# Minibinder design against the cAMP receptor protein of Candidatus Izimaplasma

Target sequence: MLYSFMIVEGLVKISKITINGEEKIFDIFGPDDFIALVSMLKEDDKYIATATCLTEVKLNLLRKDDVIQAYRSNNKFKDICMSCAMTRTNLFQSQLFNSTNSDIEERILQVLKYLSTKFGKSTGDLLTLKLPFSKTTLASIVGIRRETLSRRLTSMQKDNLIEINKNIYKFNRM

Starting binder: QNYLAEPVRNLSDDPEEKIKRVLERAKREGSTLIKEVREEYIDEDGNPMVAYYFFFKDKDGNEYLRIPPADQ

The predicted pose of the binder on its target:
């Protein structure tokens, strides 16, 4: 591992291919997110996931030696590393809990609300989210089959819980 | 040096136009191209993909990477 990265512009999918050949998506990273920052500090600092650009992306490069030196000598940088690790831990705990929720529509809404915190826009209570990926990818993030996602999104539109036009999703914060 | 490039099957977006936009933006910003890397791979759905990685140095000497969206 020679670099970690900070995203300046764009969206990056973080995923891993399972032994069954299926893609498991861990997160979607956006501006100000770091790729491989904390894992670079480990003794076994191999990249453990694949980063795939969903849009045009700009990344600042952080060389391994510079990261290690900054971590040892700069308390603000240590705080950034700790914050990144805690954010990862909190997200994984939330995803584990959400995976036990039998309310599929609530799981979909929770994912959409989470994504809107990273790259959505809000006007009052209305959230507008432009997804630069397919419903297949969205289904994978939610943890359901694509067919199930499609049926539930259709039902949610009929119930006026969500409005979808191509890849633009609109829904209320609550 | 030329490298072997397979044509993208879906030509609705010209891959060279995306690359041109990246290079033109870098030129406007005063960035210098250090290295270009091209990667061919097959995605999860079996589609052939091409990705480009452009390494730049900005006018202040900071290194950054710009990646246009991967093409089929």
């Amino acid at each position: 591992m020679l670099y970690s990265f900070m995203i300046v512009e764009g969206l990056v999918k973080i995923s891993k291919i399972t032994i069954n050949g299926e893609e498991k998506i861990f997160d979607i990273f956006g501006p100000d997110d770091f790729i491989a920052l904390v894992s670079m500090l480990k003794e076994d600092d191999k990249y453990i996931a694949t980063a795939t650009c969903l849009t045009e992306v700009k990344l600042n490069l952080l060389r391994k030696d510079d990261v290690i030196q900054a971590y040892r000598s700069n308390n603000k940088f240590k705080d950034i590393c700790m914050s990144c690790a805690m954010t990862r831990t909190n997200l994984f705990q939330s995803q584990l809990f959400n995976s036990t929720n039998s309310d599929i529509e609530e799981r979909i809404l929770q994912v959409l609300k989470y994504l809107s915190t990273k790259f959505g826009k809000s006007t009052g209570d209305l959230l507008t989210l432009k997804l630069p990926f397919s419903k297949t990818t969205l289904a994978s993030i939610v943890g359901i089959r694509r067919e199930t996602l499609s049926r539930r999104l259709t039902s949610m539109q009929k119930d006026n819980l969500i409005e979808i036009n191509k890849n633009i999703y609109k829904f209320n914060r609550m | 040096q030329n490298y072997l490039a397979e044509p993208v099957r879906n030509l609705s977006d010209d891959p060279e136009e995306k690359i041109k936009r990246v290079l033109e933006r870098a030129k406007r910003e005063g960035s210098t191209l250090i290295k270009e890397v091209r990667e061919e791979y097959i995605d999860e759905d079996g589609n052939p993909m091409v990705a480009y990685y452009f390494f730049f140095k900005d006018k202040d000497g900071n290194e950054y990477l710009r990646i246009p969206p991967a093409d089929q």

All structures and outcomes here were computed, with each edit's effect inferred from a predicted interface rather than measured.

## The binder's third strand and its neighbors

The first candidate, Tyr64Lys/Leu65His, was predicted to destabilize the complex severely relative to the starting binder. Tyr64 had rested against target Lys58, while Leu65 touched target Leu59 and Leu61 and formed a backbone hydrogen bond with Leu59. No reliable pose emerged. Plausibly, lysine repelled the target's lysine and polar histidine suited the leucines poorly.

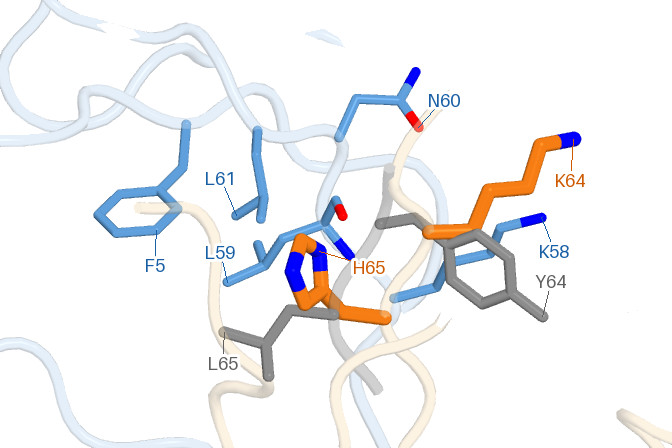
Leu65His and Tyr64Lys, overlaid on the earlier pose near target Lys58, Leu59 and Leu61, with old side chains gray, new ones orange and target residues blue. Here and below, any dashes link polar atoms that lie close in one sampled model; the discussion ignores those that don't recur across predictions.

Phe55Val/Glu63Asp/Tyr64Asn/Ile67Arg was computed to be highly unfavorable. Phe55, Tyr64 and Ile67 had leaned on target Leu61, Lys58 and Cys53, respectively, and Glu63 had bonded to the target's Leu61 backbone. Shrinking both aromatics and adding a charge may have cost nonpolar contact, but the pose was too uncertain to tell.

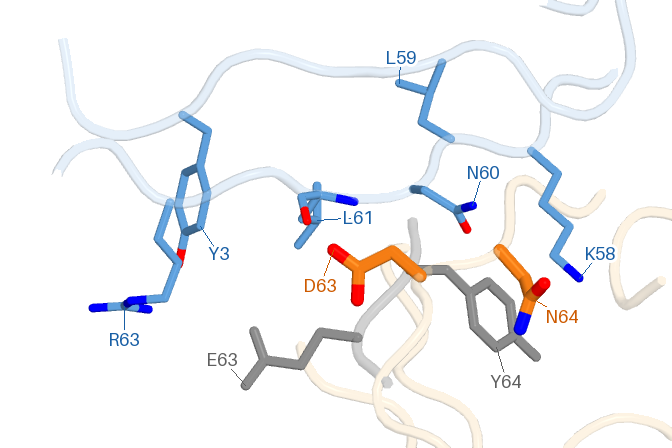
Glu63Asp and Tyr64Asn, overlaid on the earlier pose near target Lys58, Asn60 and Leu61.

With Glu6Phe/Ile67Ala, computed binding went up, making this the incumbent. Glu6, in the N-terminal loop, had lacked a steady partner, whereas Phe6 reached target Cys53 and Leu59. Ala67 gave up side-chain contact with target Cys53 but kept the backbone bond to Val57. As the pose shifted, binder Val22 met target Glu56 and binder Ala70 bonded to the target's Cys53 backbone. The smaller alanine may have made room for the loop.

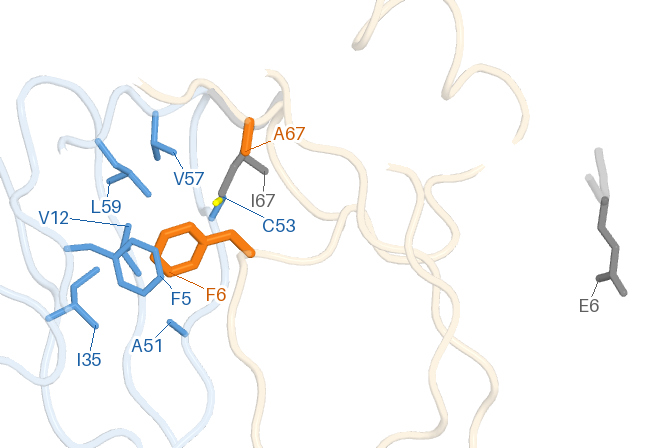
Ile67Ala and Glu6Phe beside target Cys53, Val57 and Leu59.

Ala5Lys/Asn47Lys/Leu65Ile was predicted to stabilize the complex and became the incumbent. Ile65 traded side-chain contact with target Leu59 for Phe5, retaining Leu61 and the backbone bond. Lys5, like the alanine, only grazed the target, and position 47 remained unengaged. Isoleucine suits strands and nonpolar surfaces, though its contribution was not isolated.

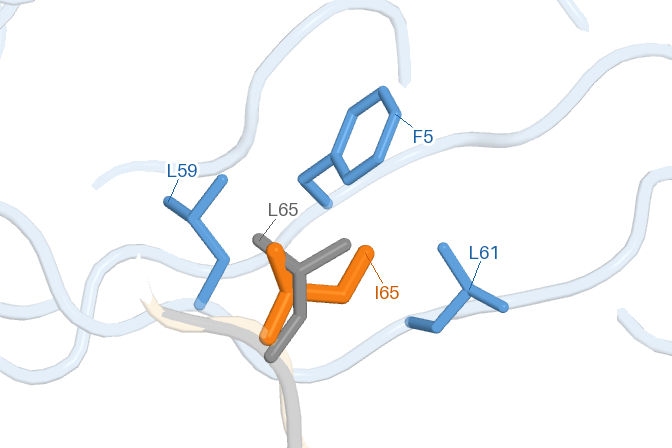
Leu65Ile beside target Phe5, Leu59 and Leu61.

Computed binding fell steeply with Val22Ala/Ile65Lys, and no dependable pose remained. Val22, on the first helix, had touched target Glu56, and Ile65 had covered target Phe5 and Leu61. Placing a charge against that hydrophobic patch seemed the likelier problem.

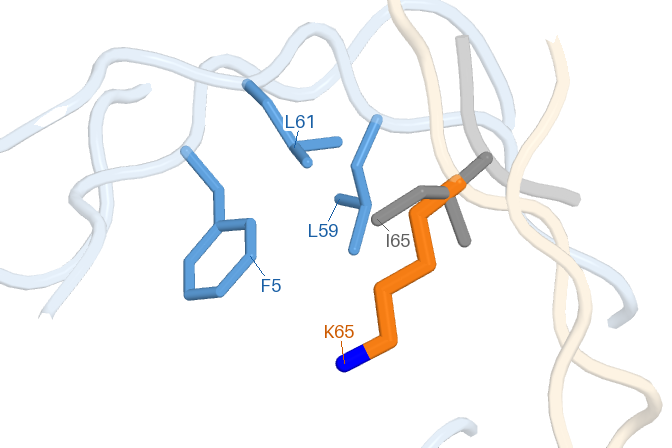
Ile65Lys beside target Phe5, Leu59 and Leu61.

## Around target Glu9 and Glu56

Tyr3Phe/Asp13Lys/Arg66Val was computed to be favorable and replaced the incumbent. Arg66 had formed salt bridges with target Glu9 and Glu56 while lying near the like-charged Lys58. Val66 merely rested on target Glu56. Phe3 lost the tyrosine's contact with target Tyr47, and position 13 had no partner either way. Relieved repulsion or valine's strand preference might have helped, but the contacts did not explain the gain.

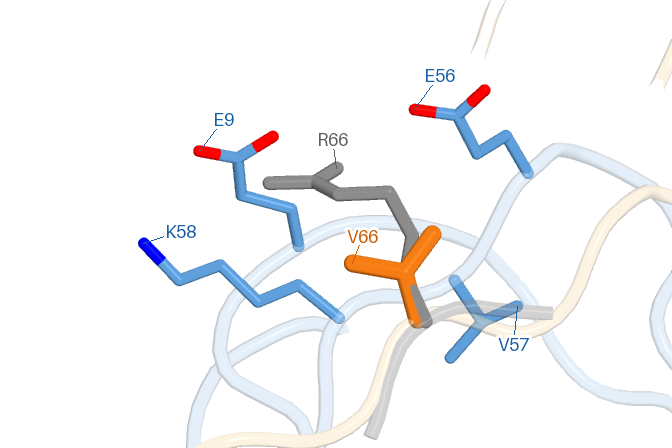
Arg66Val beside target Glu9, Glu56 and Lys58.

Val8Leu/Leu11Pro/Asp45Asn/Val66Arg was predicted to stabilize the complex greatly, and all four edits were carried forward. Arg66 recovered its salt bridges. Leu8 touched target Cys53 and Leu59, where valine had touched Phe5 and Leu59. Pro11 brushed target Thr52, and position 45 stayed unengaged. Binder Glu44, Phe55 and Ile65 also gained contact with target Ile17, Leu61 and Phe5, respectively. Since removing Arg66 had also accompanied a gain, the loop edits may have mattered considerably.

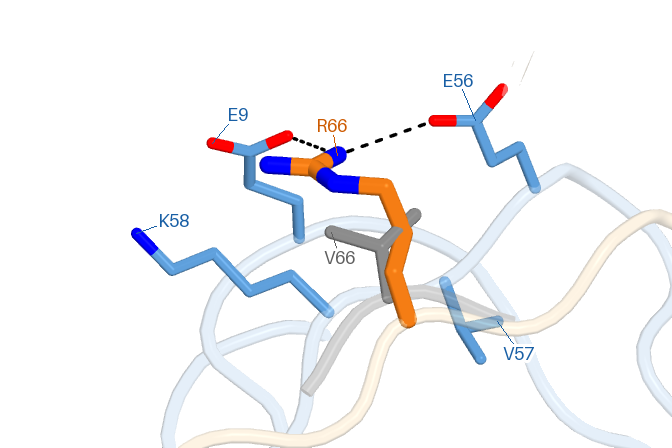
Val66Arg beside target Glu9, Glu56 and Lys58.

For Arg9Ile/Ala67Phe/Pro69Lys/Ala70Tyr, computed binding dropped sharply, so the incumbent stayed. Ile9 lost arginine's contact with target Thr50 and its backbone bonds to Ala51 and Cys53. Tyr70 lost its own bond to target Cys53, while Lys69 kept proline's partners, target Thr55 and Glu56. Phe67 reached target Cys53 and Leu59, already covered by binder Leu8, and may have crowded the loop out.

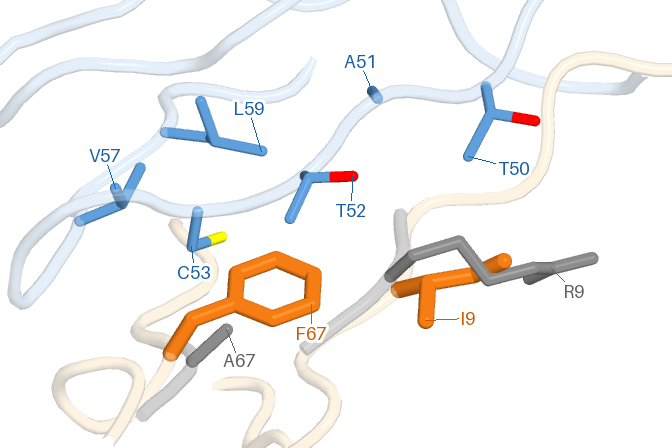
Ala67Phe and Arg9Ile near target Thr50, Ala51, Cys53 and Leu59.

Leu4Met/Val22Ile/Arg25Gln/Arg66Met was computed to be strongly unfavorable. Both arginines had paired with target Glu9 and Glu56. Gln25 made no steady contact, and Met66 offered only packing along target Glu56, Val57 and Lys58. Ile22 preserved valine's contact, and the previously peripheral position 4 reached target Met1 and Leu2. Leaving the glutamates without either arginine probably outweighed that addition.

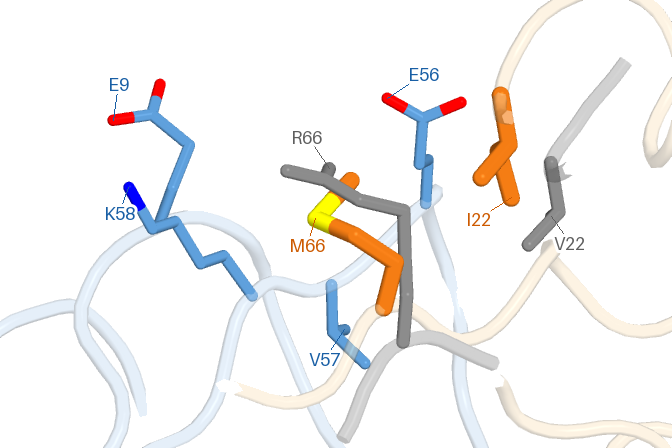
Arg66Met and Val22Ile near target Glu9, Glu56, Val57 and Lys58.

Leu8Arg/Ile65Val/Pro68Glu was predicted to destabilize the complex drastically, with no credible pose. Leu8 and Ile65 had shared target Leu59, while Pro68 had skimmed target Glu56. Arginine on a nonpolar patch, a shorter side chain at 65 and an acid near another acid could each have contributed.

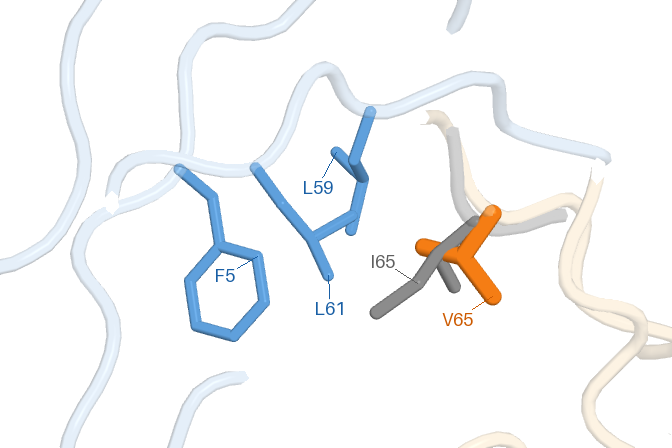
Ile65Val beside target Phe5, Leu59 and Leu61.

Leu4Tyr/Arg66Trp sent computed binding far down. Tyr4 touched target Lys46, where leucine had made only glancing contacts nearby. Trp66 lay along target Glu56, Val57 and Lys58 without arginine's salt bridges, and a new bridge from binder Glu29 to target Lys58 evidently did not compensate. Because valine had been tolerated earlier, bulk may have mattered alongside charge.

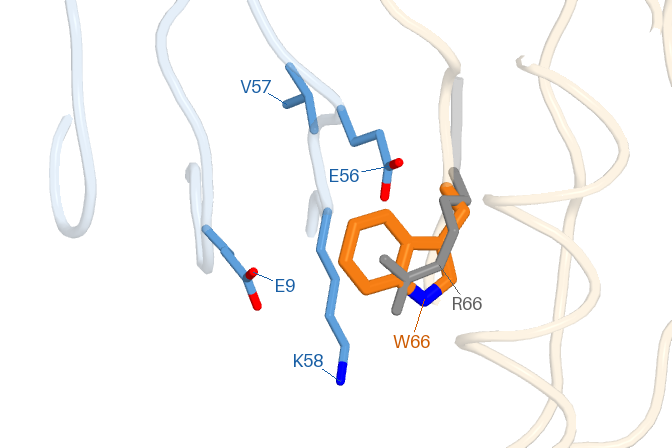
Arg66Trp beside target Glu9, Glu56, Val57 and Lys58.

## The N-terminal loop

Phe6Leu/Glu44Val left computed binding essentially unchanged, and the incumbent was retained. Leu6 rested on target Phe5 as phenylalanine now did, and Val44 took over glutamate's contact with target Ile17. Apparently these contacts required neither a ring nor a charge.

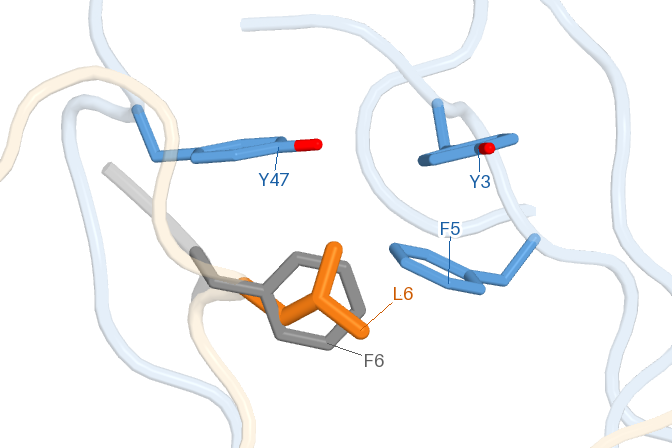
Phe6Leu beside target Tyr3, Phe5 and Tyr47.

Pro7Tyr/Val22Thr/Arg25Gln was computed to be very unfavorable. Tyr7 kept proline's contact with target Tyr47 and its backbone bond to Ala51, but lost Phe5. Thr22 scarcely reached target Glu56, and Gln25 again forfeited the salt bridges. Both the loop's fit and the helix's hold on the glutamates probably suffered.

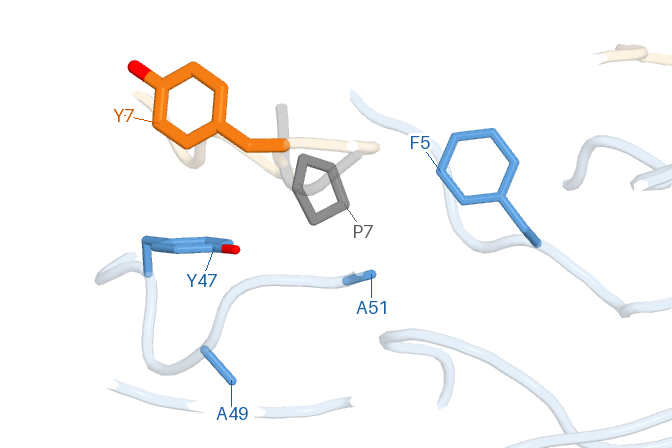
Pro7Tyr beside target Phe5, Tyr47 and Ala51.

Leu4Tyr/Lys5Ser/Glu63Asn was predicted to be about neutral and was not kept. All three positions had only grazed the target. Tyr4 now made no steady contact, Ser5 still brushed target Tyr47, and Asn63 brushed target Asn60. This tolerance of Tyr4 pointed to Trp66 as the likelier cause of the earlier loss.

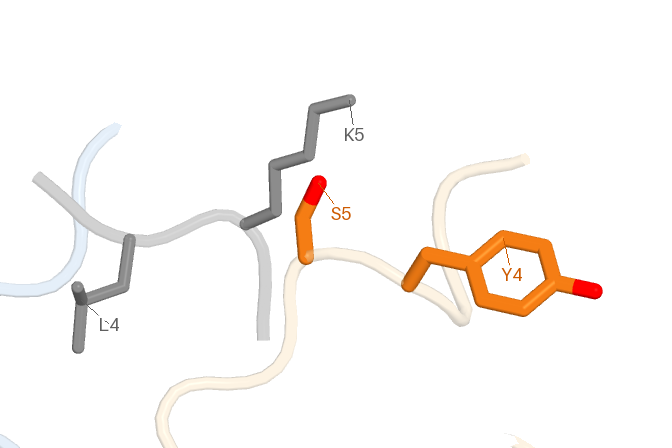
Leu4Tyr and Lys5Ser, with the old binder overlaid on the new pose and no target residue near enough to draw.

Computed binding went down with Phe3Tyr/Phe6Trp/Leu8Phe/Arg9Lys. Tyr3 lost the contact Phe3 had by then made with target Lys46, while Trp6 stayed on target Phe5. Phe8 left target Cys53 but spread across Phe5, Val12, Ile35, Ala51 and Leu59. Lys9 kept the backbone bond to target Ala51 but lost the one to Cys53. The larger rings may have displaced the loop despite the broader packing.

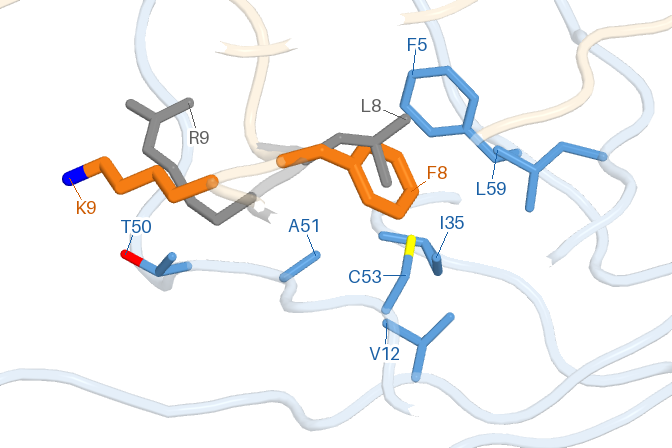
Leu8Phe and Arg9Lys near target Phe5, Val12, Ile35, Ala51, Cys53 and Leu59.

Pro7Ala/Glu44Asp/Pro68Phe/Pro69Lys was predicted to destabilize the complex substantially. Ala7 left target Phe5 and Tyr47, and its backbone bond moved from Ala51 to Cys53. Asp44 and Lys69 lost their contacts, although Phe68 settled on target Glu56. The pose shifted, and binder Arg9 lost its backbone bonds. The prolines may have helped hold the loops in register.

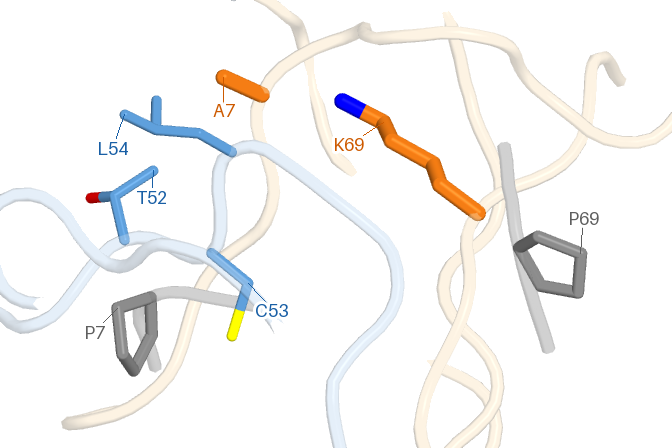
Pro7Ala and Pro69Lys near target Thr52, Cys53 and Leu54, with the old binder overlaid on the new pose.

## The interface as a whole

The best design was the incumbent established by Val8Leu/Leu11Pro/Asp45Asn/Val66Arg. Its interface was confidently modelled, and its predicted binding was far better than that of the starting binder.

Final sequence: QNFLKFPLRNPSKDPEEKIKRVLERAKREGSTLIKEVREEYIDENGKPMVAYYFFFKDKDGNEYIRAPPADQ

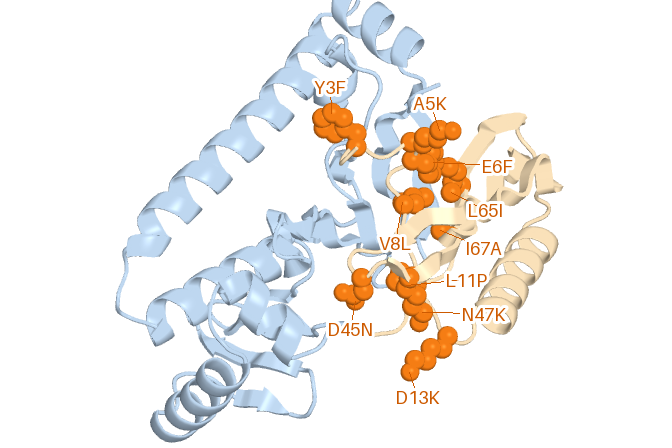
The final complex, with the target pale blue, the binder pale orange and side chains that differ from the start as orange spheres.

The predictions favored backbone pairing on two fronts: binder Ile65 and Ala67 with target Leu59 and Val57, and binder Pro7, Arg9 and Ala70 with target Ala51 and Cys53. They favored nonpolar cover for target Phe5, Cys53, Leu59 and Leu61, supplied by binder Phe55, Ile65, Leu8 and either phenylalanine or leucine at 6. A small residue at 67, tyrosine at 64 and prolines at 7 and 69 completed that fit.

Target Glu9 and Glu56 were best served by binder Arg25 and Arg66, with Val22 alongside, although Arg66 was dispensable in one earlier background. Binder positions 4, 5, 44 and 63 tolerated some variation.

The predictions disfavored candidates with charged or polar residues at binder positions 8 and 65, large rings at 8, 66 and 67, or loss of Arg25 or the loop prolines. Because edits always came in groups, these preferences remained inferences.